# Fitting a nanobody to proteasome assembly chaperone 3

The binder, a nanobody, covers a strand and a neighbouring helix of gastropod proteasome assembly chaperone 3. This surface combines hydrophobic side chains with charged groups and exposed backbone.

Target sequence: MAASVDDTRSKFPVSTNQVAYEVNGIPSEIVVSQFTDKLFIVVTQYKKIGTVLQINKEVILDEMQQASTVYNIKVLLGKDEPLTHVIAKNLTSEINTNKQIILTVALKDSSPQTVKILKSLIKDCVC

Starting binder: QVQLQESGGGLVQAGGSLRLSCAASGSVSFFFRMGWYRQAPGKQRELVAAIRPSRRTKYANSVKGRFTISRDNAANTVYLQMNSLKPEDTAVYYCNVEAHRYYDDSEDYWGQGTQVTVSS

The two are predicted to dock like this:
């Protein structure tokens, strides 16, 4: 048997996790690859890469010393619409990372219910 | 409501193997964590193995290397392959699933339990 590179490598350098799940009747796939400085996330309900986004999260303190997160979202490829940013923020909202996130999104169904499930599956693949 | 269909238990000689299965169904958004707990007479129920939709796993130290948990996301079914069974593995094995509903928090559901008996 030939030795294969698998997900048993340490947290350095690359680890890859994935899940395929039928979300509200639509086959959905999530792939997360973790690099030293970046987190690559693919979310697709098509067979192709969709919109590509760069997301940087910055935690800041307000006047009351309460932490809040600011999202810097840049569309690298695809249409840059307000909904694009909302979906990207929601999908990545539960990931606790200071790494730059590269997110690709190709959804047939962008309903809040579907985004909620996909968010949970993304978190599952990261943690 | 969630329904859990367990199968695969029974009597086996030490060193033998059994495969447990648990199929989950119901009106829920998805099943997140699925797994198995066991309880021997006079002891507390303990985690045996758990698996998430990404197929990431957790095992009790006492079963690592001997038991393998897997899941079929399309069928919402979890399996426990138990190899190299020992008399101390004798217990009632309970399927446990974490079900998420569209508008509610998650809730754990438990199977009725499947007896596994390992004779010397």

Numbering is sequential along each chain and follows no antibody scheme. Target Val19 and Tyr21 lie on the strand, while the helix carries Gln113, Lys116, Ile117, Leu121 and Asp124. However plausible, the structures and binding effects here are computed, not measured. Each variant is built on, and compared with, the best design so far.

## Variant 1

Does predicted binding rise after F31I/S54T/Y102T?

Prediction: No, it falls. In CDR3, binder Tyr102 hydrogen-bonds to target Asn24 and Lys116 and rests against Gln113, whereas Thr102 makes no lasting contact. Binder Ile31 and Thr54 preserve the existing hydrogen bonds, but framework Asn76 loses its bond to target Tyr21. These losses may outweigh some new packing elsewhere. The starting design stays.

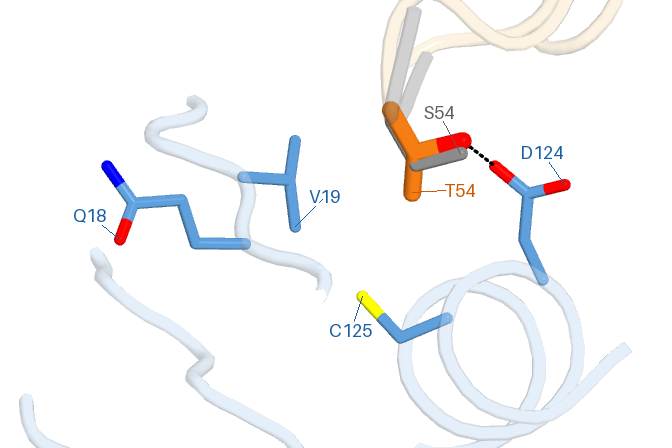
S54T beside target Gln18, Val19, Asp124 and Cys125, with the old side chain gray, the new one orange and the target blue. These views use one predicted model apiece and draw its polar contacts as dashes; the text counts only contacts that most of the models share.

## Variant 2

Does the S54D/Y102K variant lose predicted affinity?

Prediction: Yes, much is lost, and no reliable pose emerges. Binder Ser54, in CDR2, hydrogen-bonds to target Asp124, and binder Tyr102 to target Lys116. Each edit brings like charges together, so either could cause repulsion. Both are dropped.

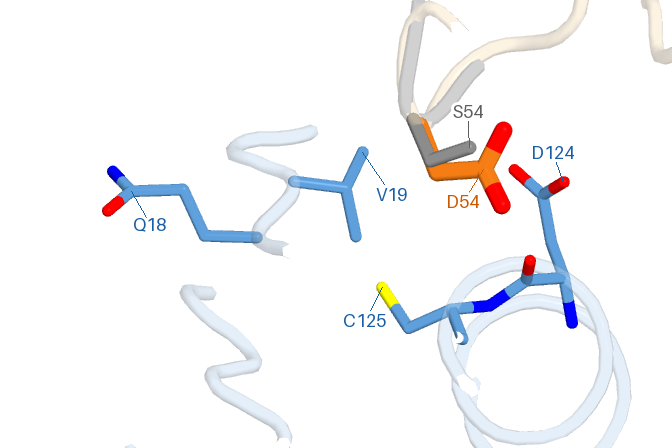
S54D overlaid on the earlier pose, near target Gln18, Val19, Asp124 and Cys125.

## Variant 3

What does F32Y/R52H/P53A do to modelled affinity?

Prediction: It reduces it sharply. Binder Phe32 and Arg52 originally lie against target Asp124, and binder Pro53 against target Leu121. Histidine offers that aspartate less positive charge, and alanine covers less hydrophobic surface. Either may matter, but the variant's placement is uncertain, and it is discarded.

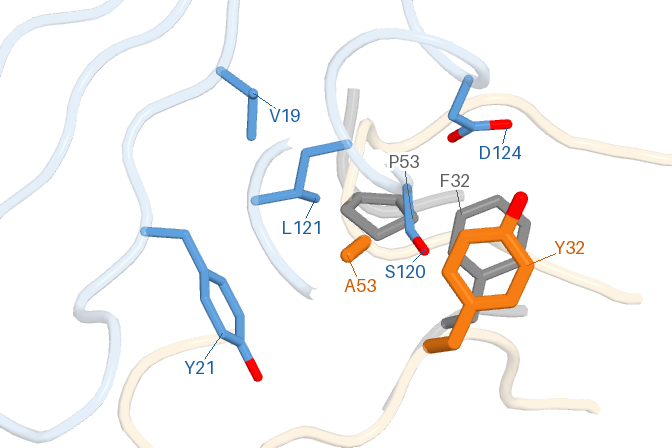
P53A and F32Y with target Val19, Tyr21, Ser120, Leu121 and Asp124.

## Variant 4

Could S54D/Y103N cost the binder some of its predicted grip?

Prediction: Yes, the grip loosens greatly, leaving no dependable pose. A second setback with binder Asp54 supports repulsion from target Asp124, although replacing binder Tyr103 also endangers a hydrogen bond to target Gln113. Neither edit is kept.

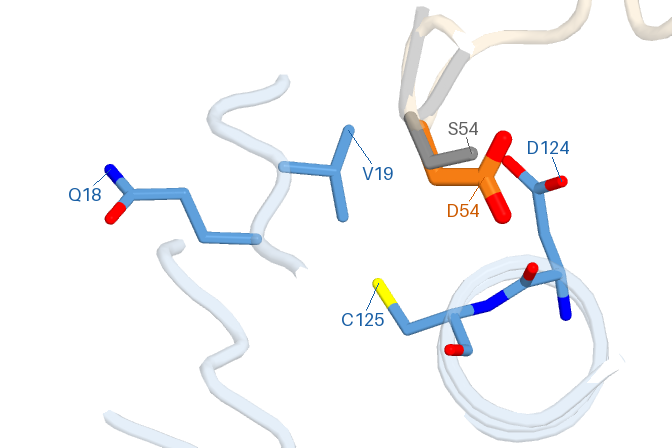
S54D superimposed on the earlier pose, beside target Gln18, Val19, Asp124 and Cys125.

## Variant 5

Can you determine whether computed binding rises after R52Y/R56Y?

Prediction: It falls steeply. These binder arginines reach target Asp124, Asn17 and the chain's last residue, Cys127. The tyrosines cannot be placed with confidence, but removing two positive charges near an acidic group is a plausible cause. The arginines stay.

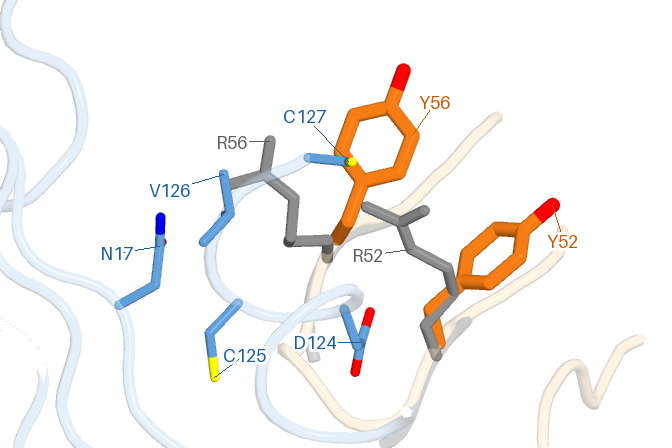
R56Y and R52Y laid onto the earlier pose, with target Asn17 and Asp124 through Cys127.

## Variant 6

Does the P53G/Y102T variant lose affinity in the model?

Prediction: Yes, a great deal, and its position is unresolved. Glycine removes the binder ring that touches target Leu121 and probably makes CDR2 floppier. Y102T also appears in the milder loss of variant 1, which casts suspicion on P53G without isolating it. The starting design remains.

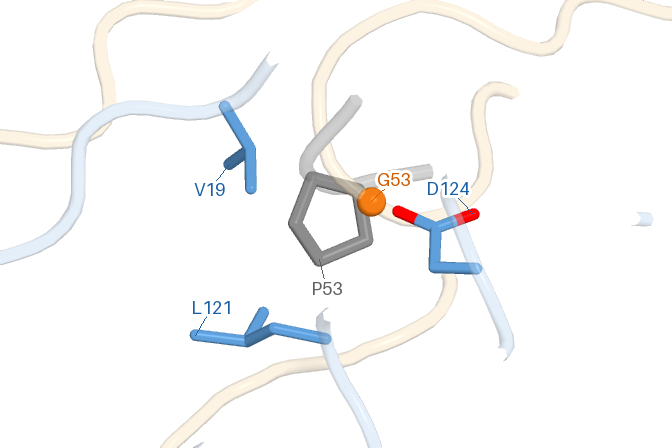
P53G overlaid on the earlier pose, near target Val19, Leu121 and Asp124.

## Variant 7

A basic question: what does R56K/D104S do to predicted affinity?

Prediction: It raises it. Binder Arg56 hydrogen-bonds to target Asn17 and the Cys127 backbone, while Lys56 bonds to the backbones of target Asp124, Cys125 and Cys127. Its compact ammonium group may suit the carbonyls at the helix's end. Binder Arg52 loses its packing against target Asp124, and binder position 104 only grazes target Lys116 before and after. The contacts point to K56, but neither edit is tested alone. Both carry forward.

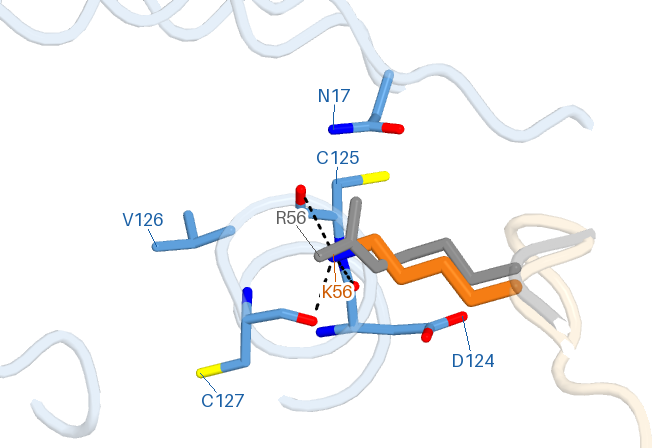
R56K with target Asn17 and Asp124 through Cys127.

## Variant 8

Could F30S/P53K/S54I cost the binder some of its modelled grip?

Prediction: Yes, it loosens severely, and no trustworthy pose remains. The edits remove binder Phe30 from target Tyr21 and Ile117, put a charge near target Leu121, and delete the binder hydroxyl beside target Asp124. Any could be responsible, and none is retained.

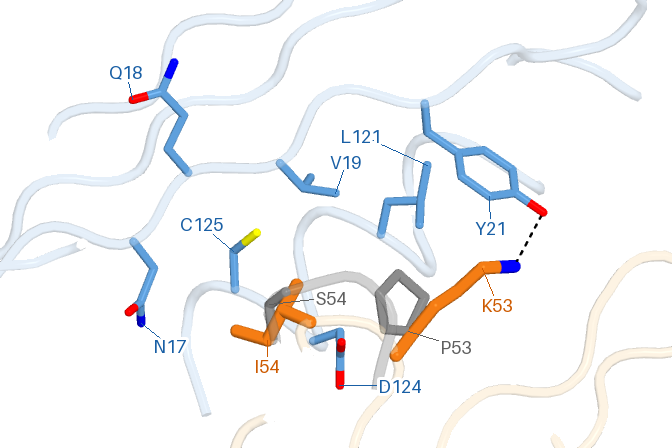
S54I and P53K with target residues including Tyr21, Leu121, Asp124 and Cys125.

## Variant 9

Does expected binding rise after R33P/K56R/Y102S?

Prediction: No, it falls a long way, and the new contacts are uncertain. Binder Arg33 has no stable target contact, but proline there might distort the backbone. Binder Ser102 lacks the ring that lies against target Pro112, Gln113 and Lys116. K56R merely restores a starting residue, so it seems an insufficient explanation. All three are dropped.

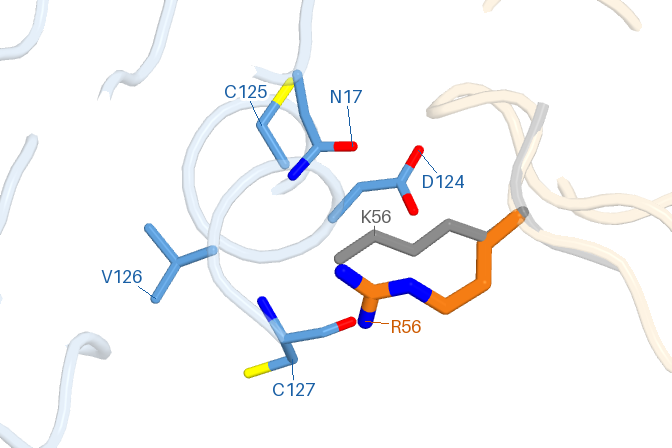
K56R laid onto the earlier pose, beside target Asn17 and Asp124 through Cys127.

## Variant 10

Does the R101N/Y102F/S104V variant lose computed affinity?

Prediction: No, affinity is roughly preserved. Binder Phe102 keeps the tyrosine's packing and its backbone hydrogen bond with target Lys116, suggesting that the hydroxyl is dispensable. Binder position 101 still only brushes that lysine, and position 104 loses its faint contact. The best design so far is unchanged.

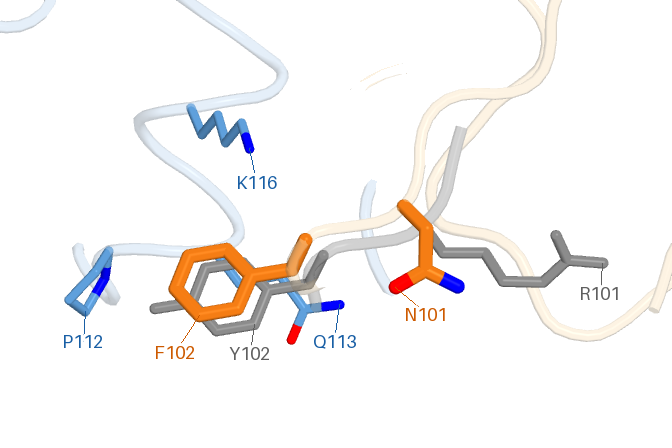
Y102F and R101N with target Pro112, Gln113 and Lys116.

## Variant 11

What does F31L/R52H/R101V do to expected affinity?

Prediction: It reduces it greatly, with no convincing pose. In the best design so far, binder Arg52 forms a salt bridge with target Asp124 and bonds to the Cys127 backbone. Shorter, mostly neutral histidine probably cannot do both, consistent with variant 3. The accompanying edits may contribute, and all are discarded.

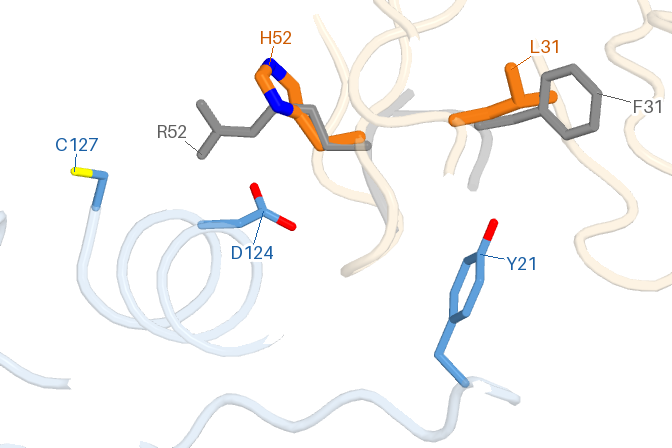
R52H and F31L with target Tyr21, Asp124 and Cys127.

## Variant 12

Could S29I/F30L cost the binder some of its computed grip?

Prediction: Yes, the grip loosens markedly. In CDR1, binder Ser29 and Phe30 both touch target Ile117. Branched isoleucine might crowd that spot, while leucine changes the neighbouring shape. Without a reliable pose the cause stays open, and the pair is set aside.

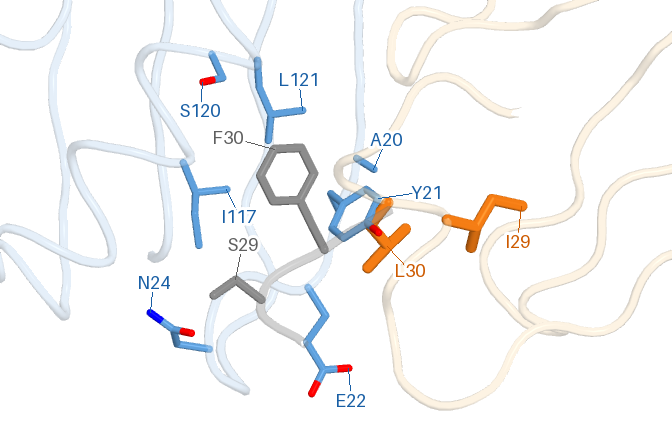
F30L and S29I overlaid on the earlier pose, with target residues including Tyr21, Asn24 and Ile117.

## Variant 13

Can you determine whether predicted binding rises after F30G/F31L/Y102D?

Prediction: It falls sharply. Binder Gly30 scarcely reaches target Tyr21 and Ile117, and binder Asp102 only skims target Gln113 and Lys116. Binder Leu31 keeps its backbone bond, but framework Asn73 and Asn76 lose their hydrogen bonds to the target strand. Despite new contacts elsewhere, emptying position 30 may unseat this side of the interface. Nothing carries forward.

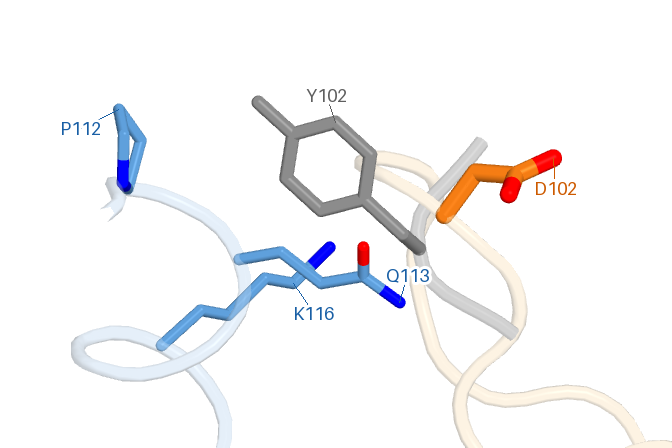
Y102D with target Pro112, Gln113 and Lys116.

## Variant 14

Does the R55G/R101G/Y102D variant lose modelled affinity?

Prediction: No, it gains affinity. Binder Asp102 packs less widely than tyrosine but still touches target Gln113 and keeps the backbone bond with Lys116. Binder positions 55 and 101 make little or no contact before or after, so contacts do not explain the gain. A less positive CDR3 may suit target Lys116. All three edits join the best design so far.

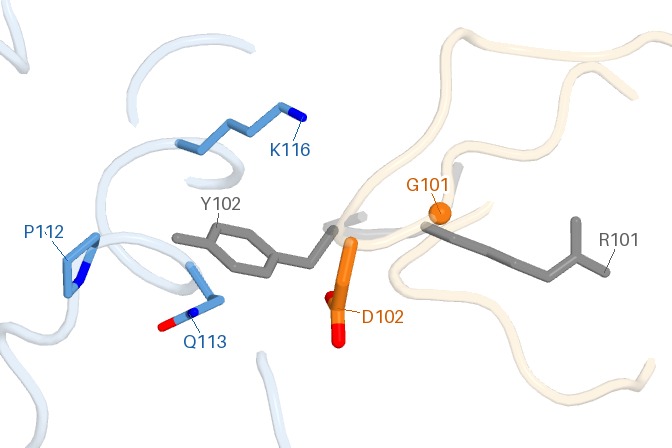
Y102D and R101G beside target Pro112, Gln113 and Lys116.

## Variant 15

What does F30L/D102N do to predicted affinity?

Prediction: It raises it. Binder Leu30 still meets target Tyr21 and Ile117 and trades Ser120 for Leu121, plausibly a better hydrophobic match. Binder Asn102 gives up the backbone bond with target Lys116 but hydrogen-bonds to target Asn24, as binder Ser29 now does too. Both edits are kept. Leucine's acceptance here makes S29I the likelier problem in variant 12.

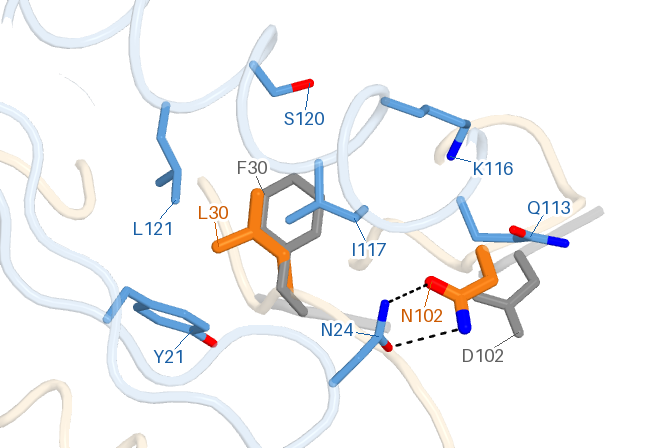
F30L and D102N with target Tyr21, Asn24, Gln113, Lys116, Ile117, Ser120 and Leu121.

## What this target wants

Variant 15 is the best overall, with far better predicted binding than the start. It carries F30L/R55G/R56K/R101G/Y102N/D104S.

Final binder: QVQLQESGGGLVQAGGSLRLSCAASGSVSLFFRMGWYRQAPGKQRELVAAIRPSGKTKYANSVKGRFTISRDNAANTVYLQMNSLKPEDTAVYYCNVEAHGNYSDSEDYWGQGTQVTVSS

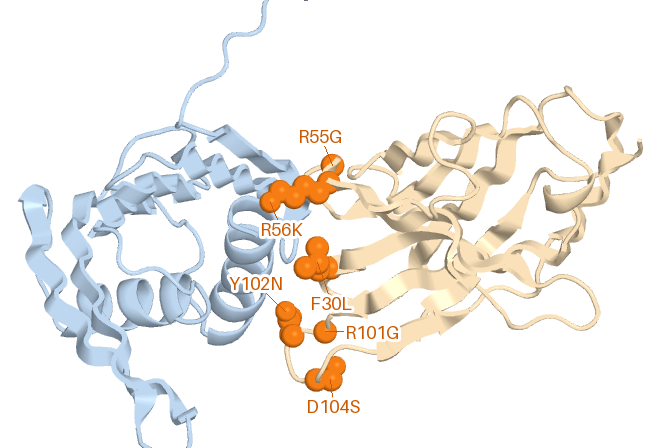
The final complex, with the target pale blue, the binder pale orange and side chains that differ from the start as orange spheres.

Because the edits come in groups, preferences at single positions are inferences. The predictions favor hydrophobic cover over target Tyr21, Ile117 and Leu121, supplied by binder Leu30 and Pro53 with a small Ser29 alongside. Around target Asp124 and the chain's end, they favor binder Arg52, a hydroxyl at 54 and Lys56. Binder Phe31, Asn73 and Asn76 hydrogen-bond to the target strand, and binder Tyr103 to target Gln113. Binder position 102 needs no ring, and asparagine there can reach target Asn24.

The predictions disfavor variants that put like charges beside target Asp124 or Lys116, replace binder Arg52 or Pro53, enlarge position 29, or shrink position 30 to glycine or serine.